# Side-chain recognition between a minibinder and a Bacillota oxidoreductase

The surface covered by this 94-residue minibinder, on an oxidoreductase from Bacillota, was built from both helices and loops. One side offered mostly small or nonpolar side chains, including alanine, methionine and leucine. The other was polar, with arginines and lysines gathered near a histidine and a glutamate.

Target sequence: MTRLEEVQYLRTEPDGRHYNCAQSLLVPFASEVGFTKEQADALGANFGAGMKMGSTCGVLTSALMLLGMKGCTPQQAAQLVQRFREKHQDTNCAALLSKAKEEGIPRKAHCDSLVLEMAKILDEEFFAPEQ

Starting binder sequence: GFEDFSKDVQKLMIETVDSILKEFNVTEENMREQVMLTLEMATEDYKAKGLTTEELTDILLDDFADMFGGSPETRRILRKKAESFAKRILKLLN

The predicted pose of the binder on its target:
């Protein structure tokens, strides 16, 4: 299973288990940054729903964690944040959800699209192709 | 939006939000807003698509677990709240 395939798979609640947006990004990329999947799962557990307080989107926070572990520069991290702001006009989980509601997009579809969008950026621009 | 729902539906949504936030000892306004939006969005989907009680419960459970945790104990608690809301909202809309 490729990293992108695993991201999508985790969002299907395999084995009746829920993986939040942060876990669904951290787990498939875990080996690339020296984590076991169990460690990445535990790390992401409290970053869903904007760190359990409706703040910064877990897609963005988990991506920044991966960039940090990868050894990317602060400038690369800042650029990723800027790309996210330019595309979505906010980083706040509740604000992004409010926009999705105005567009008639169900919550899960909204969150899954953000997860997949970021997974593609990480896979294509920051991590080597899988063998 | 919220203001377009009947007063009985509004009351049920507020009661459900309050119950969930109390259960998890959450006082953050952004979390309250997110739970309220989740209930509104799921209820709008029900009205548009004619979901069953079980389907609405499963949608809400997934959304709540995303916010409050996916452990078996947490999911058990959240399922009870989602089921209660789903059964009551269907009575109010039908």
């Amino acid at each position: 299973m490729t990293r992108l395939e695993e991201v999508q798979y985790l969002r299907t609640e395999p084995d009746g288990r829920h993986y939040n947006c942060a876990q669904s990004l951290l787990v498939p990329f875990a080996s690339e940054v020296g984590f076991t999947k169990e460690q990445a799962d535990a790390l992401g557990a409290n970053f869903g729903a904007g760190m359990k307080m409706g703040s910064t989107c877990g897609v963005l926070t988990s991506a920044l964690m991966l960039l940090g572990m990868k050894g990317c520069t602060p400038q690369q991290a800042a650029q990723l944040v800027q790309r996210f702001r330019e595309k979505h006009q906010d980083t706040n989980c509740a604000a992004l959800l409010s926009k999705a509601k105005e567009e008639g997009i169900p919550r899960k579809a909204h969150c899954d699209s953000l997860v997949l969008e970021m997974a593609k950026i990480l896979d294509e621009e920051f991590f080597a192709p899988e063998q | 939006g919220f203001e377009d729902f009947s007063k009985d539906v509004q009351k049920l949504m507020i009661e459900t939000v309050d119950s969930i936030l109390k259960e998890f000892n959450v006082t953050e306004e952004n979390m309250r807003e997110q739970v309220m939006l989740t209930l509104e969005m799921a209820t709008e989907d029900y009205k548009a698509k004619g979901l069953t009680t079980e389907e609405l419960t499963d949608i809400l459970l997934d959304d709540f677990a995303d916010m409050f945790g996916g452990s078996p104990e947490t999911r058990r608690i959240l399922r009870k709240k989602a089921e209660s809301f789903a059964k009551r909202i269907l009575k109010l809309l039908n």

The binder's second helix lay across target Ala49, Met53, Leu97 and Lys101, while its third helix faced target Arg11, Glu13 and His18. Both helices met target Arg107.

All structures and effects described here were computed, not measured, with each effect reflecting how a predicted interface was rated. Each mutant was made from and compared with the template, meaning the best design up to that point.

## Asn30Arg

Binder Asn30, in the second helix, rested against Gly54 in a target loop. Replacing it with arginine left predicted affinity about the same, and the template was kept. Arginine touched the same glycine and found no new partner, which suggested that its length and charge had little use here. The hydrogen bond from binder Gln34 to target Arg107 disappeared without evident cost.

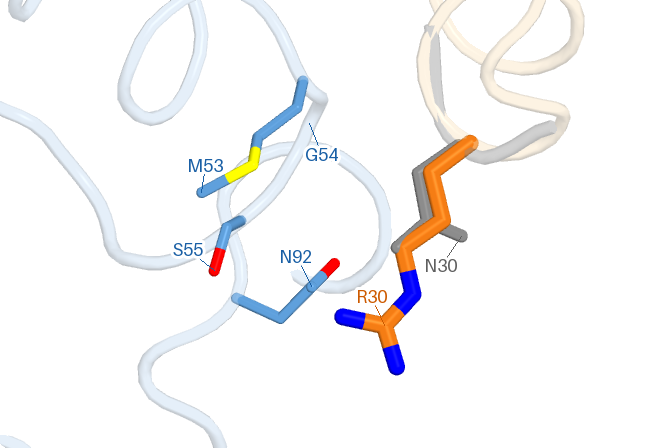
Asn30Arg near target Met53, Gly54 and Asn92, with the old side chain in gray, the new one in orange and target residues in blue. The close-ups each come from a single predicted structure, whose polar contacts are dashed; some don't hold up in repeat predictions, and the text doesn't count them.

## Gln34Trp

A turn farther along, binder Gln34 lay against target Ala49 and Leu97 and hydrogen-bonded to Arg107. With tryptophan in its place, predicted affinity decreased, and the mutation was dropped. The mutant could not be placed reliably on the target, so its contacts were unknown. A rigid indole may have been too bulky for a site occupied by a slender, flexible amide.

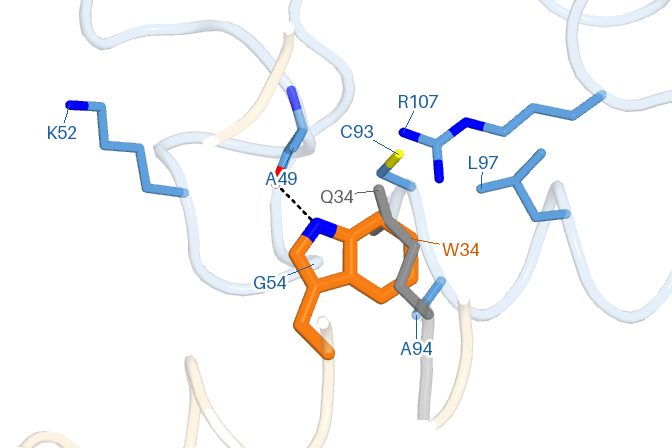
Gln34Trp among target Ala49, Cys93, Ala94, Leu97 and Arg107.

## Asp66Ser

Binder Asp66, in the third helix, formed salt bridges with target Arg11 and Arg107, hydrogen-bonded to His18 and touched Asn20. Mutation to serine caused a large decrease in predicted affinity, and aspartate stayed. No dependable binding geometry emerged. Serine is shorter and uncharged, so it probably could not replace a carboxylate held between arginines.

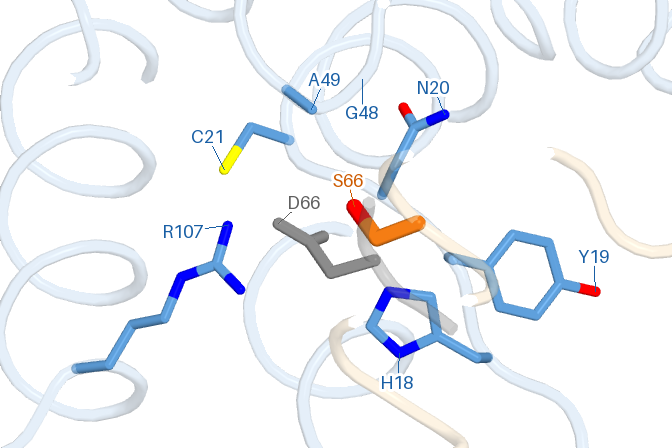
Asp66Ser beside target His18, Asn20 and Arg107.

## Asp45Glu

Binder Asp45, in the second helix, only grazed target Pro106. Predicted affinity increased when it was lengthened to glutamate, and this mutant became the template. Glu45 settled against the proline. Since the charge was unchanged, the reach of the extra methylene group was a plausible source of the gain.

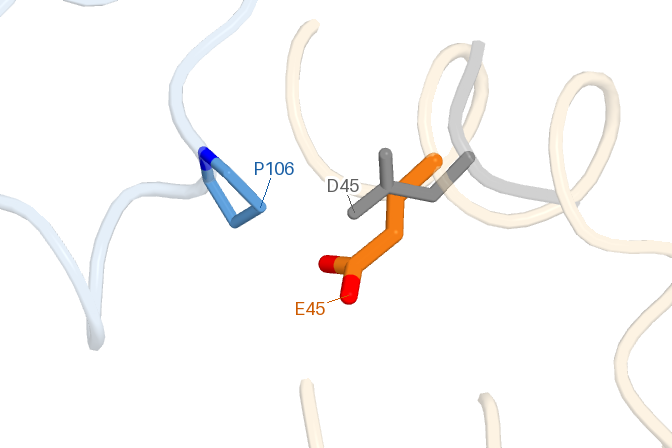
Asp45Glu next to target Pro106.

## Asp66Tyr

In the new template, binder Asp66 still bridged target Arg11 and Arg107 and hydrogen-bonded to His18. Substituting tyrosine decreased predicted affinity sharply, so the template stood. The modelled complex was too uncertain for its contacts to be read. A small and a large neutral residue had now both fared badly, pointing to a need for the negative charge, perhaps together with aspartate's compact shape.

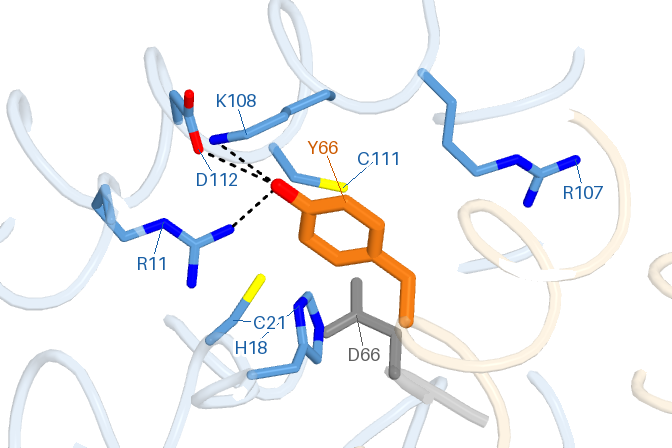
Asp66Tyr among target Arg11, His18, Arg107 and Lys108.

## Ala65Met

The neighboring binder residue, Ala65, touched His18 in a target loop. Exchanging it for methionine brought a large increase in predicted affinity, and Met65 joined Glu45 in the template. The partner was still His18, while binder Asp66 lost its contact with target Asn20. A long, pliable side chain may have covered the histidine ring more fully than a methyl group, although the contacts alone did not explain so large an effect.

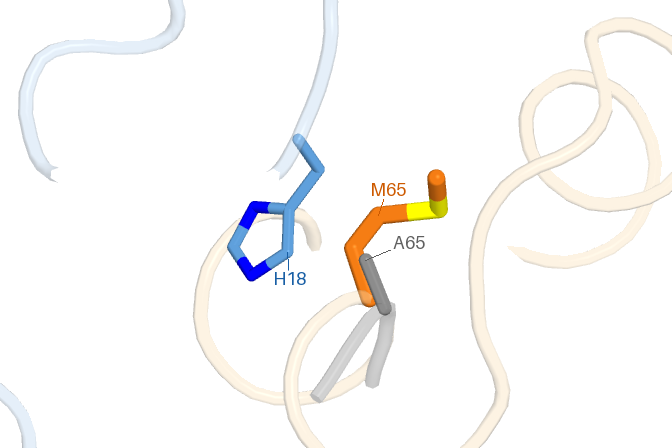
Ala65Met alongside target His18.

## Asp62Tyr

Binder Asp62, in the third helix, formed a salt bridge with target Lys108 and sat near the like charge of Glu13. Tyrosine at this position increased predicted affinity and was carried forward. It lay against target Arg11, Glu13, His18 and Lys108 and hydrogen-bonded to both the backbone and the side chain of Arg11. Broader packing and relief of charge repulsion probably outweighed the lost salt bridge. An aromatic ring can suit such a polar site because long charged side chains also present hydrocarbon surface.

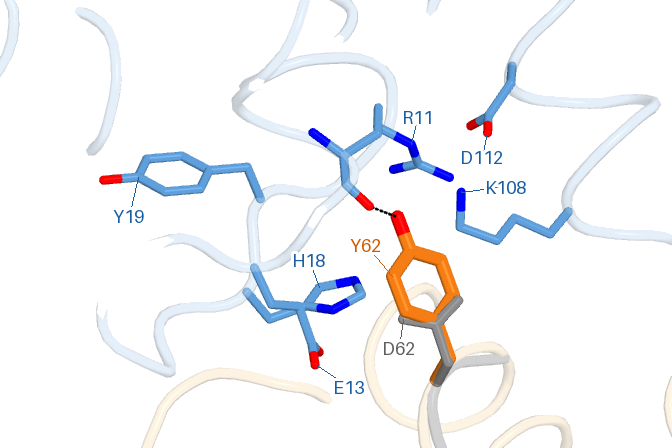
Asp62Tyr amid target Arg11, Glu13, His18 and Lys108.

## Thr38Gln

Binder Thr38, in the second helix, touched target Arg107 and hydrogen-bonded to it. The glutamine mutant showed no clear change in predicted affinity and was set aside. Gln38 kept the contact without the hydrogen bond. Elsewhere, binder Asp63 gained a salt bridge to Arg107, Asp66 regained target Asn20, and packing around target Ala49, Met53 and Gly54 was partly lost and partly rearranged. These shifts may have cancelled out.

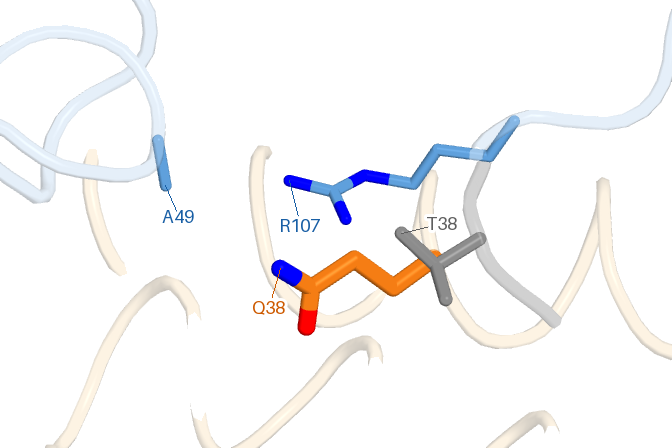
Thr38Gln with target Ala49 and Arg107.

## Asn30Thr

Binder Asn30, still resting on target Gly54, was next changed to threonine. Predicted affinity held steady, and asparagine remained. Threonine preserved the contact and added a hydrogen bond to the backbone of target Met53. Such a bond can yield little when it merely replaces one to water, which may have been the case here.

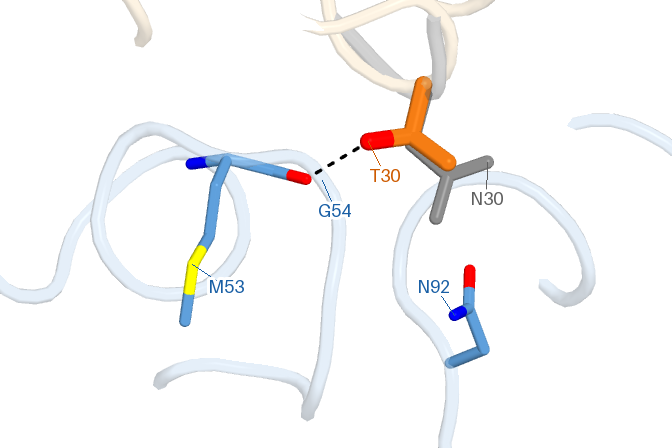
Asn30Thr near target Met53, Gly54 and Asn92.

## Glu45Asp

This mutation returned binder Glu45, which lay against target Pro106, to the original aspartate. There was little difference in predicted affinity, and the template kept glutamate. Asp45 again only brushed the proline, but binder Met41 now made contact with it. That compensation, or the presence of Tyr62 and Met65, might explain why the earlier advantage of glutamate was no longer apparent.

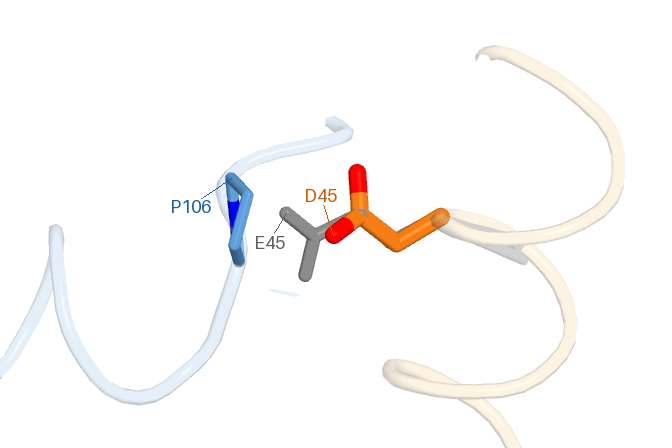
Glu45Asp next to target Pro106.

## Tyr62Trp

Binder Tyr62 hydrogen-bonded to target Arg11 and nestled among that residue, Glu13, His18 and Lys108. Tryptophan gave about the same predicted affinity and did not displace it. The indole touched the same residues but made no hydrogen bonds, suggesting that aromatic packing mattered more here than the tyrosine hydroxyl.

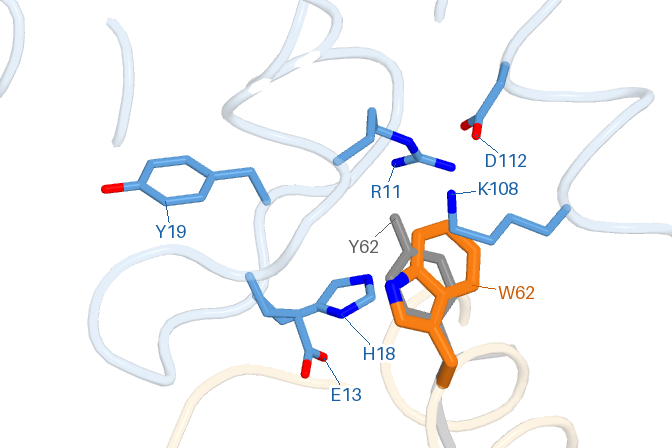
Tyr62Trp amid target Arg11, Glu13, His18 and Lys108.

## Tyr62Glu

Glutamate was then substituted for binder Tyr62, whose contacts ran from target Arg11 and His18 to Glu13 and Lys108. A decrease in predicted affinity followed, and tyrosine was retained. Like the original aspartate, Glu62 paired with Lys108 while lying close to the negative Glu13. It reached neither Arg11 nor His18, and binder Asp66 also lost its packing against His18. The salt bridge apparently could not offset the repulsion and the reduced contact.

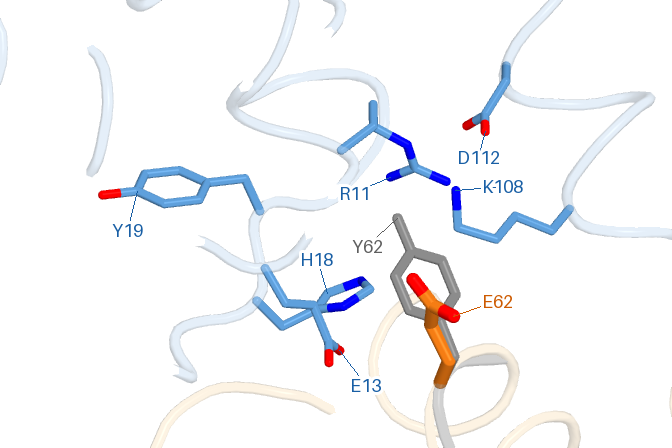
Tyr62Glu with target Arg11, Glu13, His18 and Lys108.

## Thr53Pro

Binder Thr53 lay in the third helix and had no consistent contact with the target. Changing it to proline made no appreciable difference to predicted affinity, and the mutation was not kept. Proline likewise stayed clear of the target. It often disrupts helices, but may have been tolerated because this position came early in the helix.

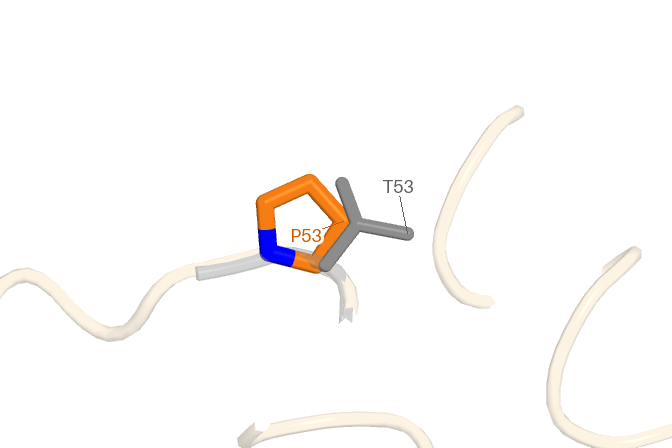
Thr53Pro, with no target residue close enough to be drawn.

## Glu44Gln

Binder Glu44, in the second helix, formed a salt bridge with target Lys101. Predicted affinity was essentially unchanged by its neutral counterpart, glutamine, so the template stayed as it was. Gln44 made only glancing contact with the lysine. The ion pair seemed to contribute little, possibly because binder Glu40 was also placed to pair with Lys101.

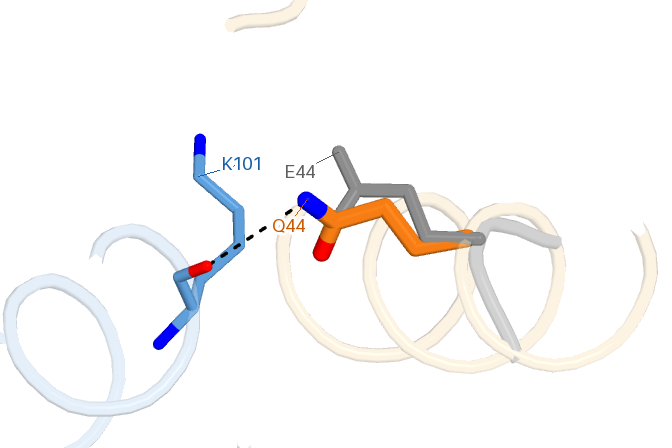
Glu44Gln beside target Lys101.

## Met65Asn

Binder Met65, lying against target His18, was replaced by the shorter, polar asparagine. The mutant roughly matched the template in predicted affinity, and methionine remained. Asn65 still touched His18, although binder Arg75 lost its hydrogen bond to the backbone of target Gly16. The earlier gain over alanine therefore probably reflected a side chain large enough to engage the histidine, more than a need for hydrophobicity.

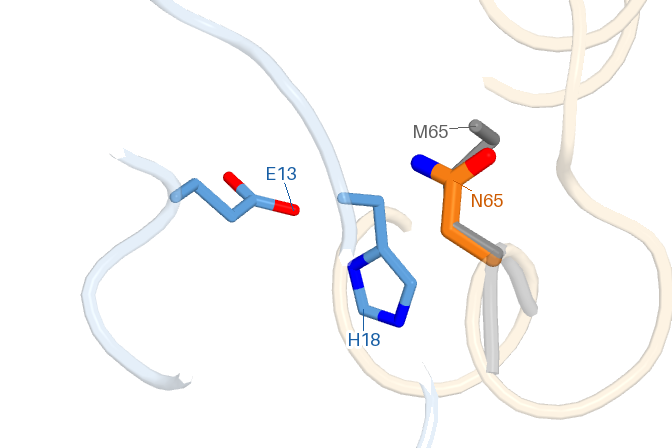
Met65Asn near target Glu13 and His18.

## Tyr62Lys

Lysine brought a positive charge to binder position 62, where tyrosine had contacted target Arg11, Glu13, His18 and Lys108. Predicted affinity decreased greatly, and the mutation was rejected. Lys62 touched only Glu13, without forming a salt bridge. Packing was also lost between binder Leu37 and target Leu97, and between binder Asp66 and target His18. Besides giving up the ring, the mutant may have suffered from placing a cation near Arg11 and Lys108.

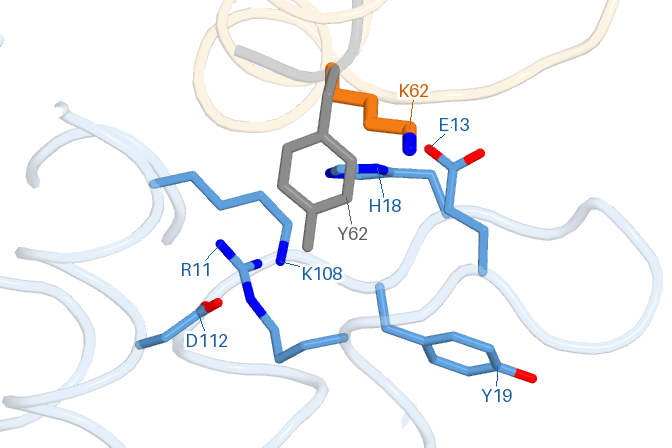
Tyr62Lys among target Arg11, Glu13, His18 and Lys108.

## Phe2Lys

Binder Phe2, in the N-terminal loop, scarcely reached target Lys101. Its mutation to lysine had no clear effect on predicted affinity and was not adopted. Lys2 had no persistent partner on the target, consistent with a peripheral position that added little to recognition.

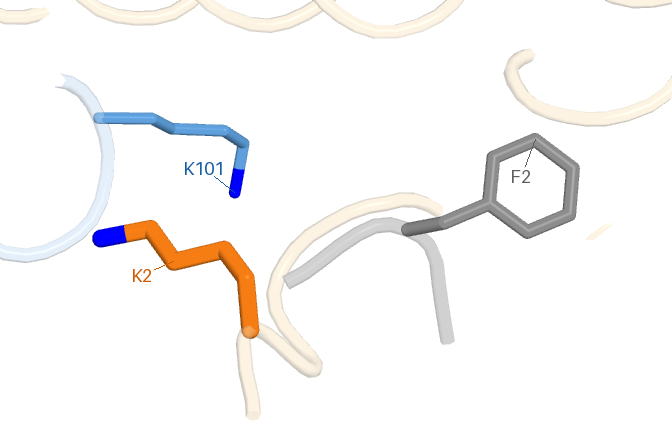
Phe2Lys near target Lys101, with the old binder superimposed on the new pose.

## Glu44Asp

Binder Glu44, paired with target Lys101, was shortened to aspartate. Predicted affinity neither increased nor decreased appreciably, and glutamate was kept. Asp44 maintained the salt bridge. Taken with the glutamine mutant, this suggested that neither the exact length nor the charge was critical here.

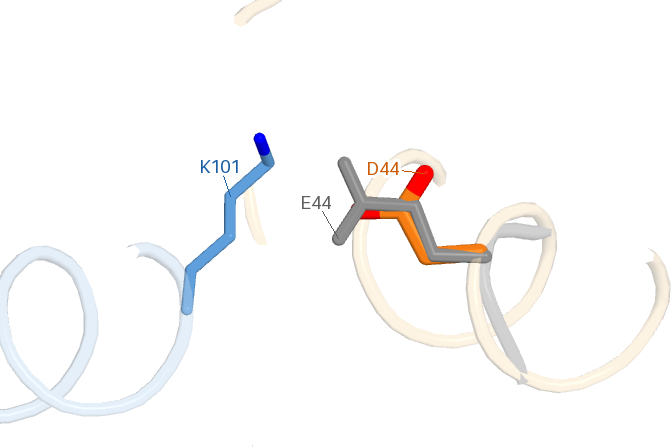
Glu44Asp beside target Lys101.

## Asp45Glu/Asp62Tyr/Ala65Met

The best design overall was Asp45Glu/Asp62Tyr/Ala65Met. Its predicted affinity was greatly increased over that of the starting binder, and its interface was modelled with confidence.

Final binder sequence: GFEDFSKDVQKLMIETVDSILKEFNVTEENMREQVMLTLEMATEEYKAKGLTTEELTDILLYDFMDMFGGSPETRRILRKKAESFAKRILKLLN

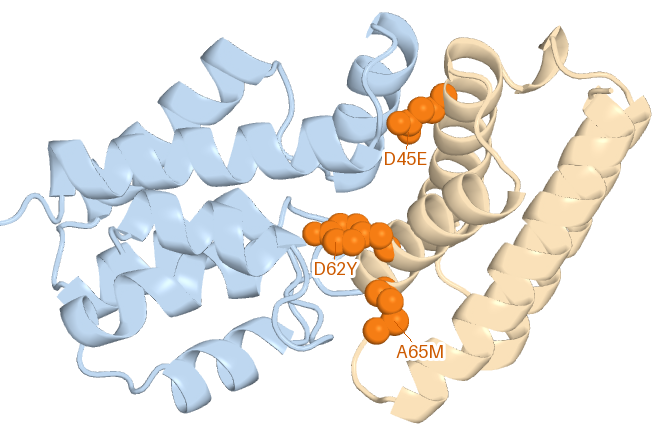
The whole final complex, with the target in pale blue, the binder in pale orange and the side chains of Asp45Glu/Asp62Tyr/Ala65Met as orange spheres.

## What the target favored in a binder

The predictions placed most weight on the binder's third helix. They favored aspartate at position 66, bridging target Arg11 and Arg107 and hydrogen-bonding to His18. At position 62 they favored an aromatic ring, either tyrosine or tryptophan, spread across target Arg11, Glu13, His18 and Lys108. At position 65 they preferred something larger than alanine against His18, with methionine and asparagine serving about equally.

On the binder's second helix, the predictions preferred glutamine to tryptophan at position 34, while glutamate at 45 offered a benefit that depended on context. Binder positions 2, 30, 38, 44 and 53 tolerated the substitutions tried. Binder Met31, Leu37, Met41 and Met67 supplied nonpolar contacts but were never varied, so their importance remained untested.

The choices to avoid, according to the predictions, were serine or tyrosine in place of the binder's Asp66, a charged residue at position 62, especially lysine, and the bulk of tryptophan at position 34.